The target is a histidine phosphatase from Schaalia, and the sequence shown may be just one of its domains.

Target sequence: MAAPPCSVNNGEMEHTLVLVRHAHAEPYADGGDHARPLSSRGHEQARLLGQRLAQILPTCDVAVYSDARRTQETAEHLLRACPAEVAWADRSLYTAYPKDILTLISQINDARTLVIIGHEPTISEVGSLLAIDSHAISRGVPTATALVLRHNAEWSTLHDQQCELEVLYQG

Starting binder, 83 residues: MSATEEYIEILRALARRLETGDPDEVAAEARRTLRKHGPALPGKELSINVDPSASVEERRRTVRLFLNIVLPILRERRAAEAA

Everything below, structures and binding outcomes alike, is computed: the binding calls rest on how well predicted interfaces score, not on measurements.

Gly43Tyr with Asn49Tyr

Problem: Describe the change in predicted affinity when Gly43Tyr, in the loop before strand 1, is combined with Asn49Tyr, in the strand itself.

Solution: Predicted affinity falls sharply, so the starting design remains the running best. There, Gly43 only grazes target Ala89, Asp90 and Arg91. Asn49 does much more: its side chain hydrogen-bonds to the backbone of target Ala84, its backbone pairs with that of target Glu85, and it packs against Glu85. In the mutant, neither tyrosine is placed with confidence. Tyrosine is far bulkier than either original residue, which may be the trouble, but the pair doesn't show which mutation matters more.

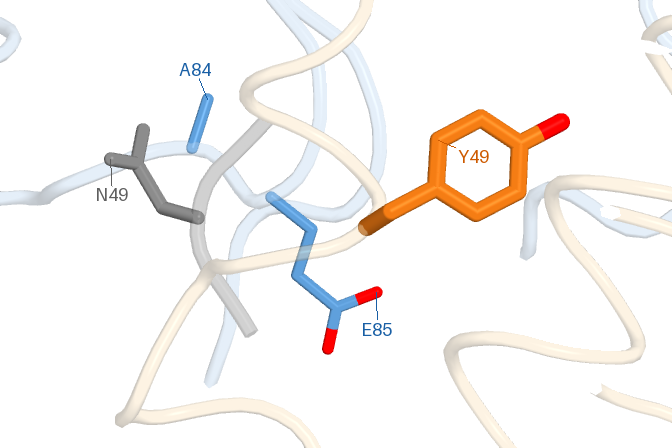
Asn49Tyr laid onto the earlier design's pose, with the old side chain in gray, the new one in orange, and target Ala84 and Glu85 in blue. Each close-up shows one of several predicted models, with close polar atoms joined by dashes; the description keeps to bonds found in a majority of the models.

Ser47Pro with Leu65Tyr

Problem: Is the mutant with Ser47Pro in strand 1 and Leu65Tyr in helix 3 a stronger or weaker predicted binder than the running best?

Solution: Weaker, by a wide predicted margin, and it is set aside. In the running best, the backbone of Ser47 pairs with that of target Ala87, while Leu65 nestles among target Asp61, Val62, Val86, Asp110 and Ala111. The model can't settle either replacement at the interface. Tyrosine is larger than leucine and carries a polar hydroxyl, so it may suit that packed site poorly. Proline could be equally to blame; the two were not separated.

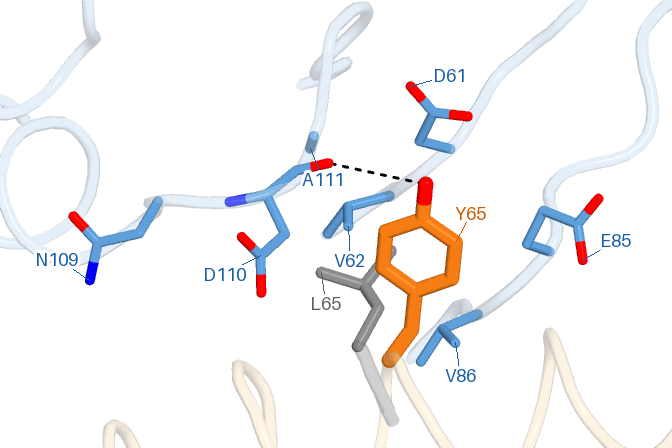
Leu65Tyr beside target Asp61, Val62, Val86, Asp110 and Ala111.

Ile73Leu

Problem: Does Ile73Leu, in helix 3, weaken predicted binding?

Solution: No, it is predicted to strengthen it, and Ile73Leu is carried forward. Neither the old nor the new side chain holds a steady contact with the target. The differences appear elsewhere: binder Gly43 and Glu45 gain backbone hydrogen bonds with target Arg91 and Ala89, and Lys44 now packs on target Asp90, while Glu58 loses its salt bridge with target Arg112. How a swap between two similar-sized hydrophobic residues leads to this, the contacts don't say.

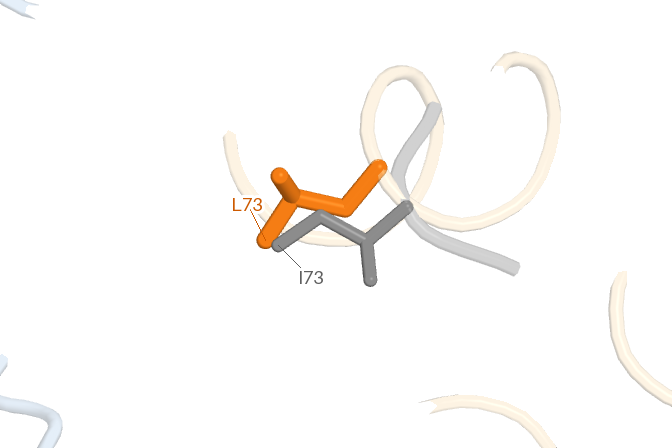
Ile73Leu, with no target residue close enough to be drawn.

Leu46Arg with Arg61Gly

Problem: How does Leu46Arg in strand 1, together with Arg61Gly in helix 3, look for predicted binding?

Solution: Poor; predicted binding deteriorates badly, and the running best stands. Before the change, Leu46 rests on target Trp88, and Arg61 forms salt bridges with target Asp61 and Glu85. Afterward, neither position has a trustworthy placement. Glycine has no side chain to carry a charge, so those salt bridges cannot form, a likely part of the loss. Putting a charged arginine where leucine met Trp88 may add to it.

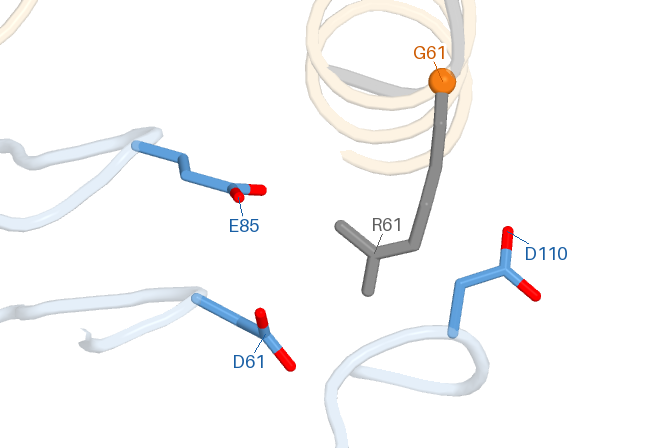
Arg61Gly laid onto the earlier design's pose, near target Asp61, Glu85 and Asp110.

Thr62Glu

Problem: Good or bad for predicted binding: Thr62Glu, in helix 3?

Solution: Bad, and by a large predicted margin, so threonine stays. In the running best, Thr62 packs against target Glu85. With glutamate there, the interface is no longer modelled with confidence. This mutation was made alone, so the drop belongs to it. The probable reason is charge: it sets a negative side chain next to a negative target residue.

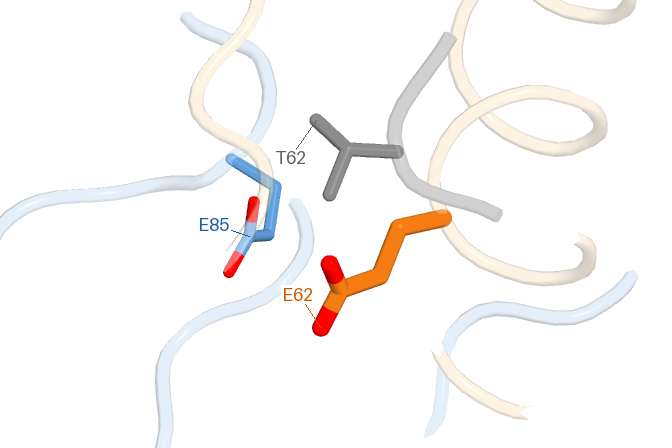
Thr62Glu facing target Glu85.

Asn49His with Ile69Tyr

Problem: Describe the change in predicted affinity resulting from Asn49His in strand 1 plus Ile69Tyr in helix 3.

Solution: Predicted affinity drops steeply, and neither mutation is kept. Asn49 had paired its backbone with that of target Glu85 and packed on the same residue; Ile69 had packed on target Val62, Val86 and Trp88. Both new side chains lack a reliable position. Tyrosine is bulkier and more polar than isoleucine, which may not suit this largely hydrophobic spot, though histidine could share the blame.

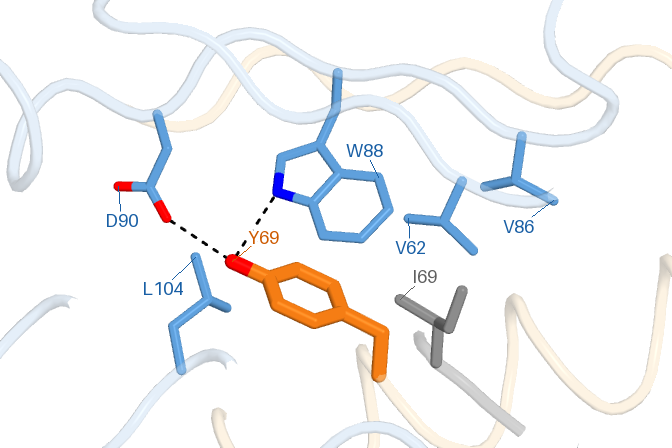
Ile69Tyr near target Val62, Val86 and Trp88.

Asn68Gly

Problem: Is the Asn68Gly mutant, changed in helix 3, a stronger or weaker predicted binder than the running best?

Solution: Neither; it is predicted to be about on par, and the running best keeps its asparagine. Asn68 hydrogen-bonds to target Asp110, and glycine, with no side chain, makes no steady contact. The loss of that bond costs little in the prediction, which suggests it contributes only modestly.

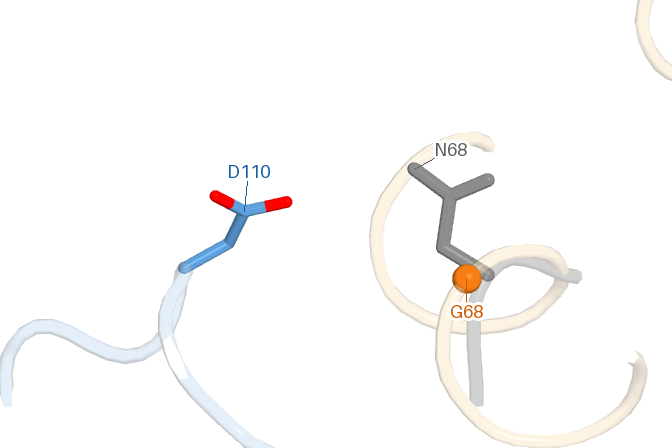
Asn68Gly beside target Asp110.

Ser47Ile

Problem: Does Ser47Ile, in strand 1, weaken predicted binding?

Solution: No, predicted binding improves, and Ser47Ile joins the running best. Serine makes two links to target Ala87: one between backbones, and one from its side chain to the target's backbone. Isoleucine keeps the first and gives up the second. The backbone bond between binder Glu45 and target Ala89 also disappears. On contacts alone this looks like a loss, so they don't explain the gain.

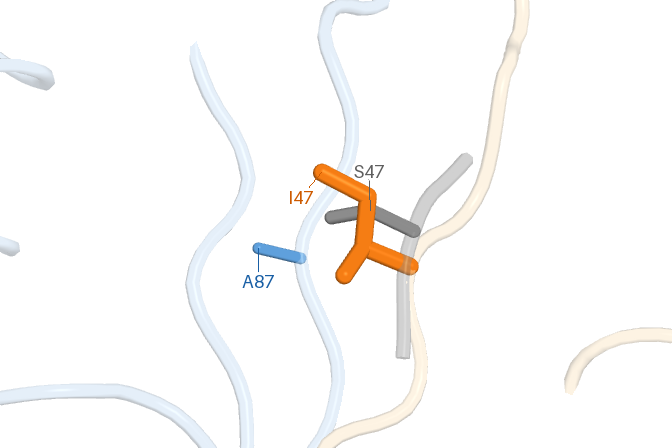
Ser47Ile next to target Ala87.

Ile48Asn with Asn49Gln

Problem: How do Ile48Asn and Asn49Gln, neighbors in strand 1, look for predicted binding?

Solution: Very poor; predicted binding collapses, and both are dropped. Ile48 has only a light touch on target Glu85, whereas Asn49 bonds through its side chain to the backbone of target Ala84 and through its own backbone to Glu85. Neither new residue is confidently positioned. Glutamine keeps asparagine's amide group but is longer, so the extra length may be unwelcome. Ile48Asn, which trades a hydrophobic side chain for a polar one, may matter too.

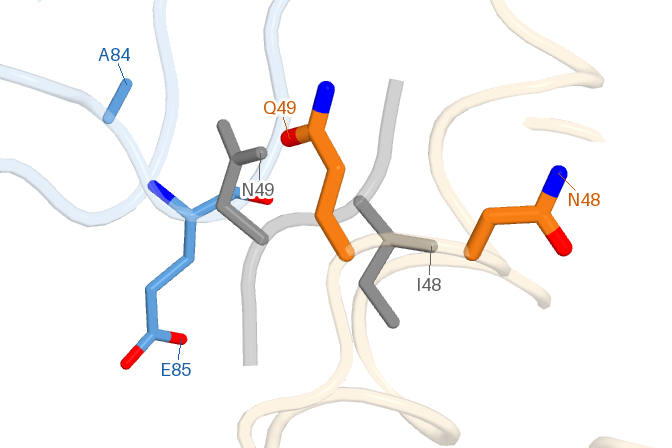
Ile48Asn and Asn49Gln near target Ala84 and Glu85.

Arg61Lys with Leu65Phe

Problem: Good or bad for predicted binding: Arg61Lys and Leu65Phe, both in helix 3?

Solution: Bad, with a large predicted loss; the running best is unchanged. Arg61 forms salt bridges with target Asp61 and Glu85, and its side chain also bonds to the backbone of target Asp110. Leu65 packs on target Asp61, Val62, Val86, Asp110 and Ala111. The model loses confidence in both positions. Lysine preserves the positive charge, and phenylalanine stays hydrophobic but is bulkier than leucine. That bulk is one plausible cause, though the pair leaves it open.

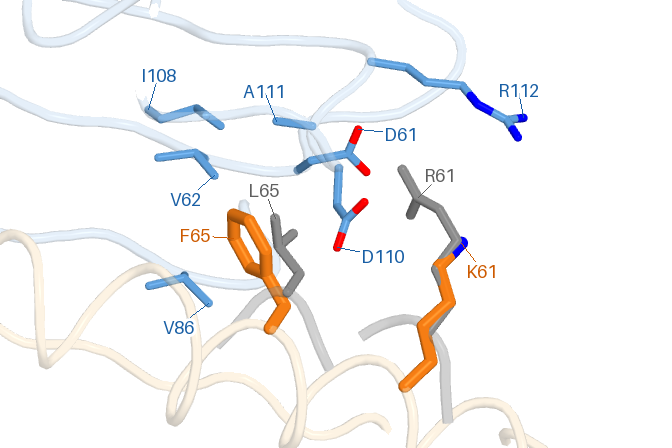
Arg61Lys and Leu65Phe among target Asp61, Val62, Val86, Asp110 and Ala111.

Asn49His with Glu76Gln

Problem: Describe the change in predicted affinity resulting from Asn49His in strand 1 and Glu76Gln in helix 3.

Solution: Predicted affinity falls, and neither mutation is adopted. This time histidine is placed clearly: it keeps the backbone bond to target Glu85 and the packing there, but loses the side-chain bond to the backbone of target Ala84. Residue 76 lightly meets target Gln107 both before and after. The lost Ala84 bond is therefore the likelier reason, although Glu76Gln was not tested alone.

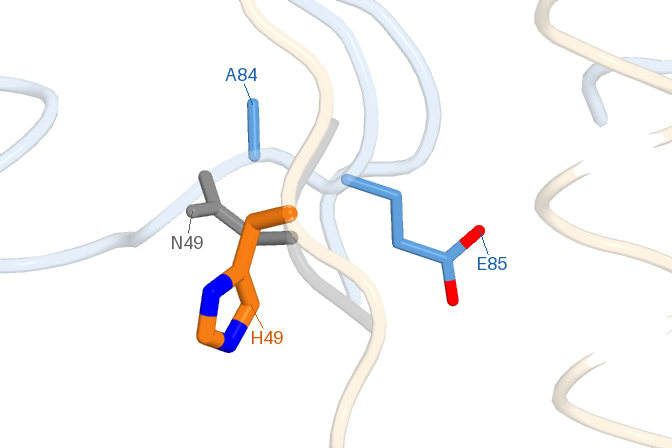
Asn49His near target Ala84 and Glu85.

Lys44Arg

Problem: Is the Lys44Arg mutant, changed in strand 1, a stronger or weaker predicted binder than the running best?

Solution: Weaker, by prediction, so lysine remains. Lys44 packs on target Trp88 and Asp90 and forms a salt bridge with Asp90. Arginine, also positively charged, is modelled making the same contacts. They give no reason for the decline.

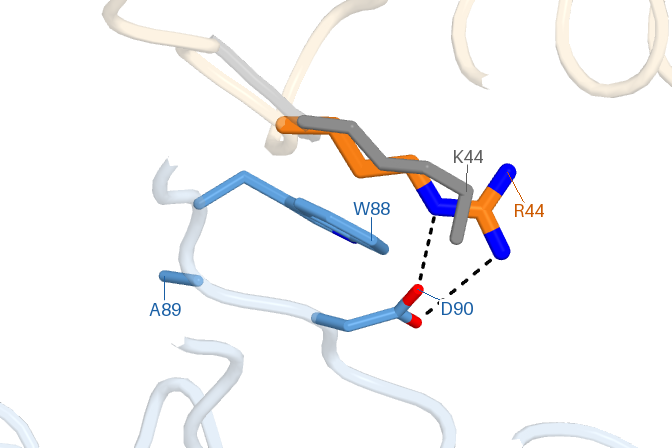
Lys44Arg beside target Trp88 and Asp90.

Arg64Leu

Problem: Does Arg64Leu, in helix 3, weaken predicted binding?

Solution: Yes, it is predicted to, and arginine stays. Arg64 just grazes target Asp110, and leucine has no steady contact at all. Nearby, Arg61 loses its side-chain bond to the backbone of Asp110, even as binder Glu45 regains its backbone bond with target Ala89. Removing a positive charge close to a negative aspartate may account for the drop.

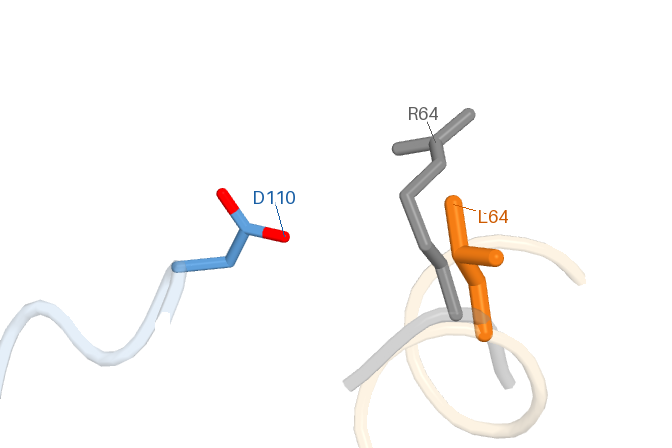
Arg64Leu near target Asp110.

Glu45Thr with Pro72Met

Problem: How do Glu45Thr in strand 1 and Pro72Met in helix 3 look for predicted binding?

Solution: Promising: predicted binding improves, and both mutations are carried forward. Glu45 barely met target Ala87 and Trp88; Thr45 forms a backbone bond with target Ala89. Pro72 had no steady contact, while Met72 packs on target Trp88 and Gln107, and Leu73 now reaches Trp88 as well. In exchange, Leu65 gives up its packing on target Asp110 and Ala111. Methionine's long hydrophobic side chain plausibly helps, but the two mutations share the credit.

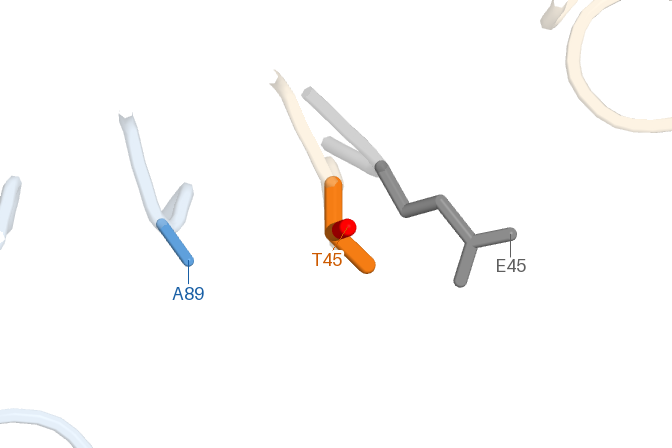
Glu45Thr beside target Ala89.

Glu29Asp

Problem: Good or bad for predicted binding: Glu29Asp, in helix 2?

Solution: Neither good nor bad; predicted binding is about the same, and glutamate stays. Neither side chain has a steady contact with the target. Aspartate has the same charge and is only slightly shorter, which fits so quiet a result.

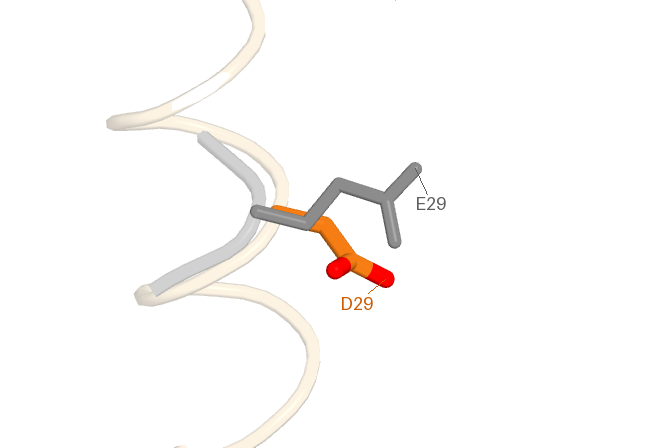
Glu29Asp, with no target residue close enough to be drawn.

Thr4Val

Problem: Describe the change in predicted affinity resulting from Thr4Val, in helix 1.

Solution: Predicted affinity rises, and Thr4Val enters the running best. Position 4 has no steady target contact with either residue. The one recorded difference is remote: Met72 now also packs on target Ile108. That contact may help, but how a change in helix 1 would bring it about is not clear.

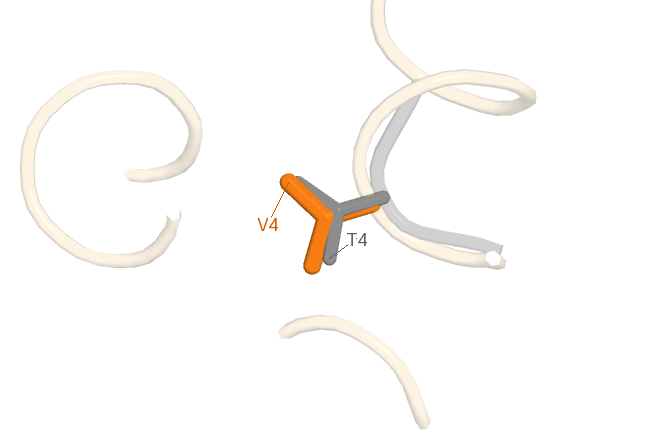
Thr4Val, with no target residue close enough to be drawn.

The overall best

The overall best is this latest running best, which carries Thr4Val, Glu45Thr, Ser47Ile, Pro72Met and Ile73Leu. It is predicted to bind far more strongly than the starting design.

Final binder: MSAVEEYIEILRALARRLETGDPDEVAAEARRTLRKHGPALPGKTLIINVDPSASVEERRRTVRLFLNIVLMLLRERRAAEAA

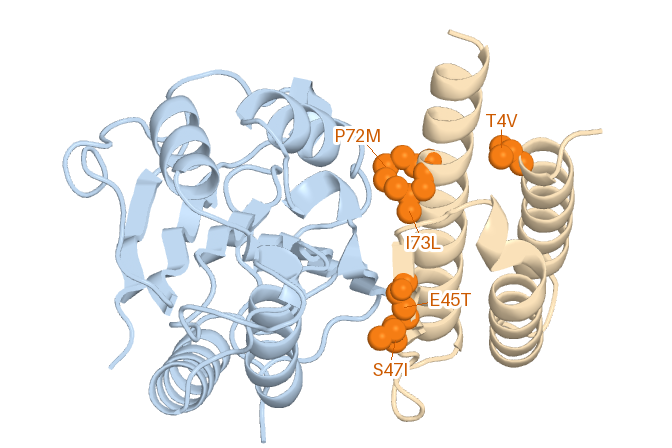
The whole final complex, with the target in pale blue, the binder in pale orange, and the side chains that differ from the start as orange spheres.

What this target wants from a binder

The predictions favor a strand that pairs with the target's backbone from Glu85 to Arg91, backed by a helix that supplies hydrophobic packing and positive charge.

In the strand, Lys44 answers target Asp90, and even arginine is predicted to be weaker there. Leu46 covers Trp88. Isoleucine is favored at 47. Asn49 is best left alone: tyrosine, histidine and glutamine all came with predicted losses, though always alongside another mutation.

In the helix, Leu65, Phe66 and Ile69 pack around Val86, and Met72 and Leu73 extend the hydrophobic cover over Trp88. Bulkier aromatics at 65 and 69 accompanied large predicted losses, again only in pairs. Arg61 meets Asp61 and Glu85; glycine and lysine there both appeared in much weaker mutants, each with a partner. Arg64 is worth keeping, while Asn68 looks more tolerant.

The clearest thing to avoid is negative charge facing Glu85, as Thr62Glu showed on its own. Finally, positions without direct contact still deserve attention: Ile73Leu and Thr4Val were each predicted to help, for reasons the contacts only partly reveal.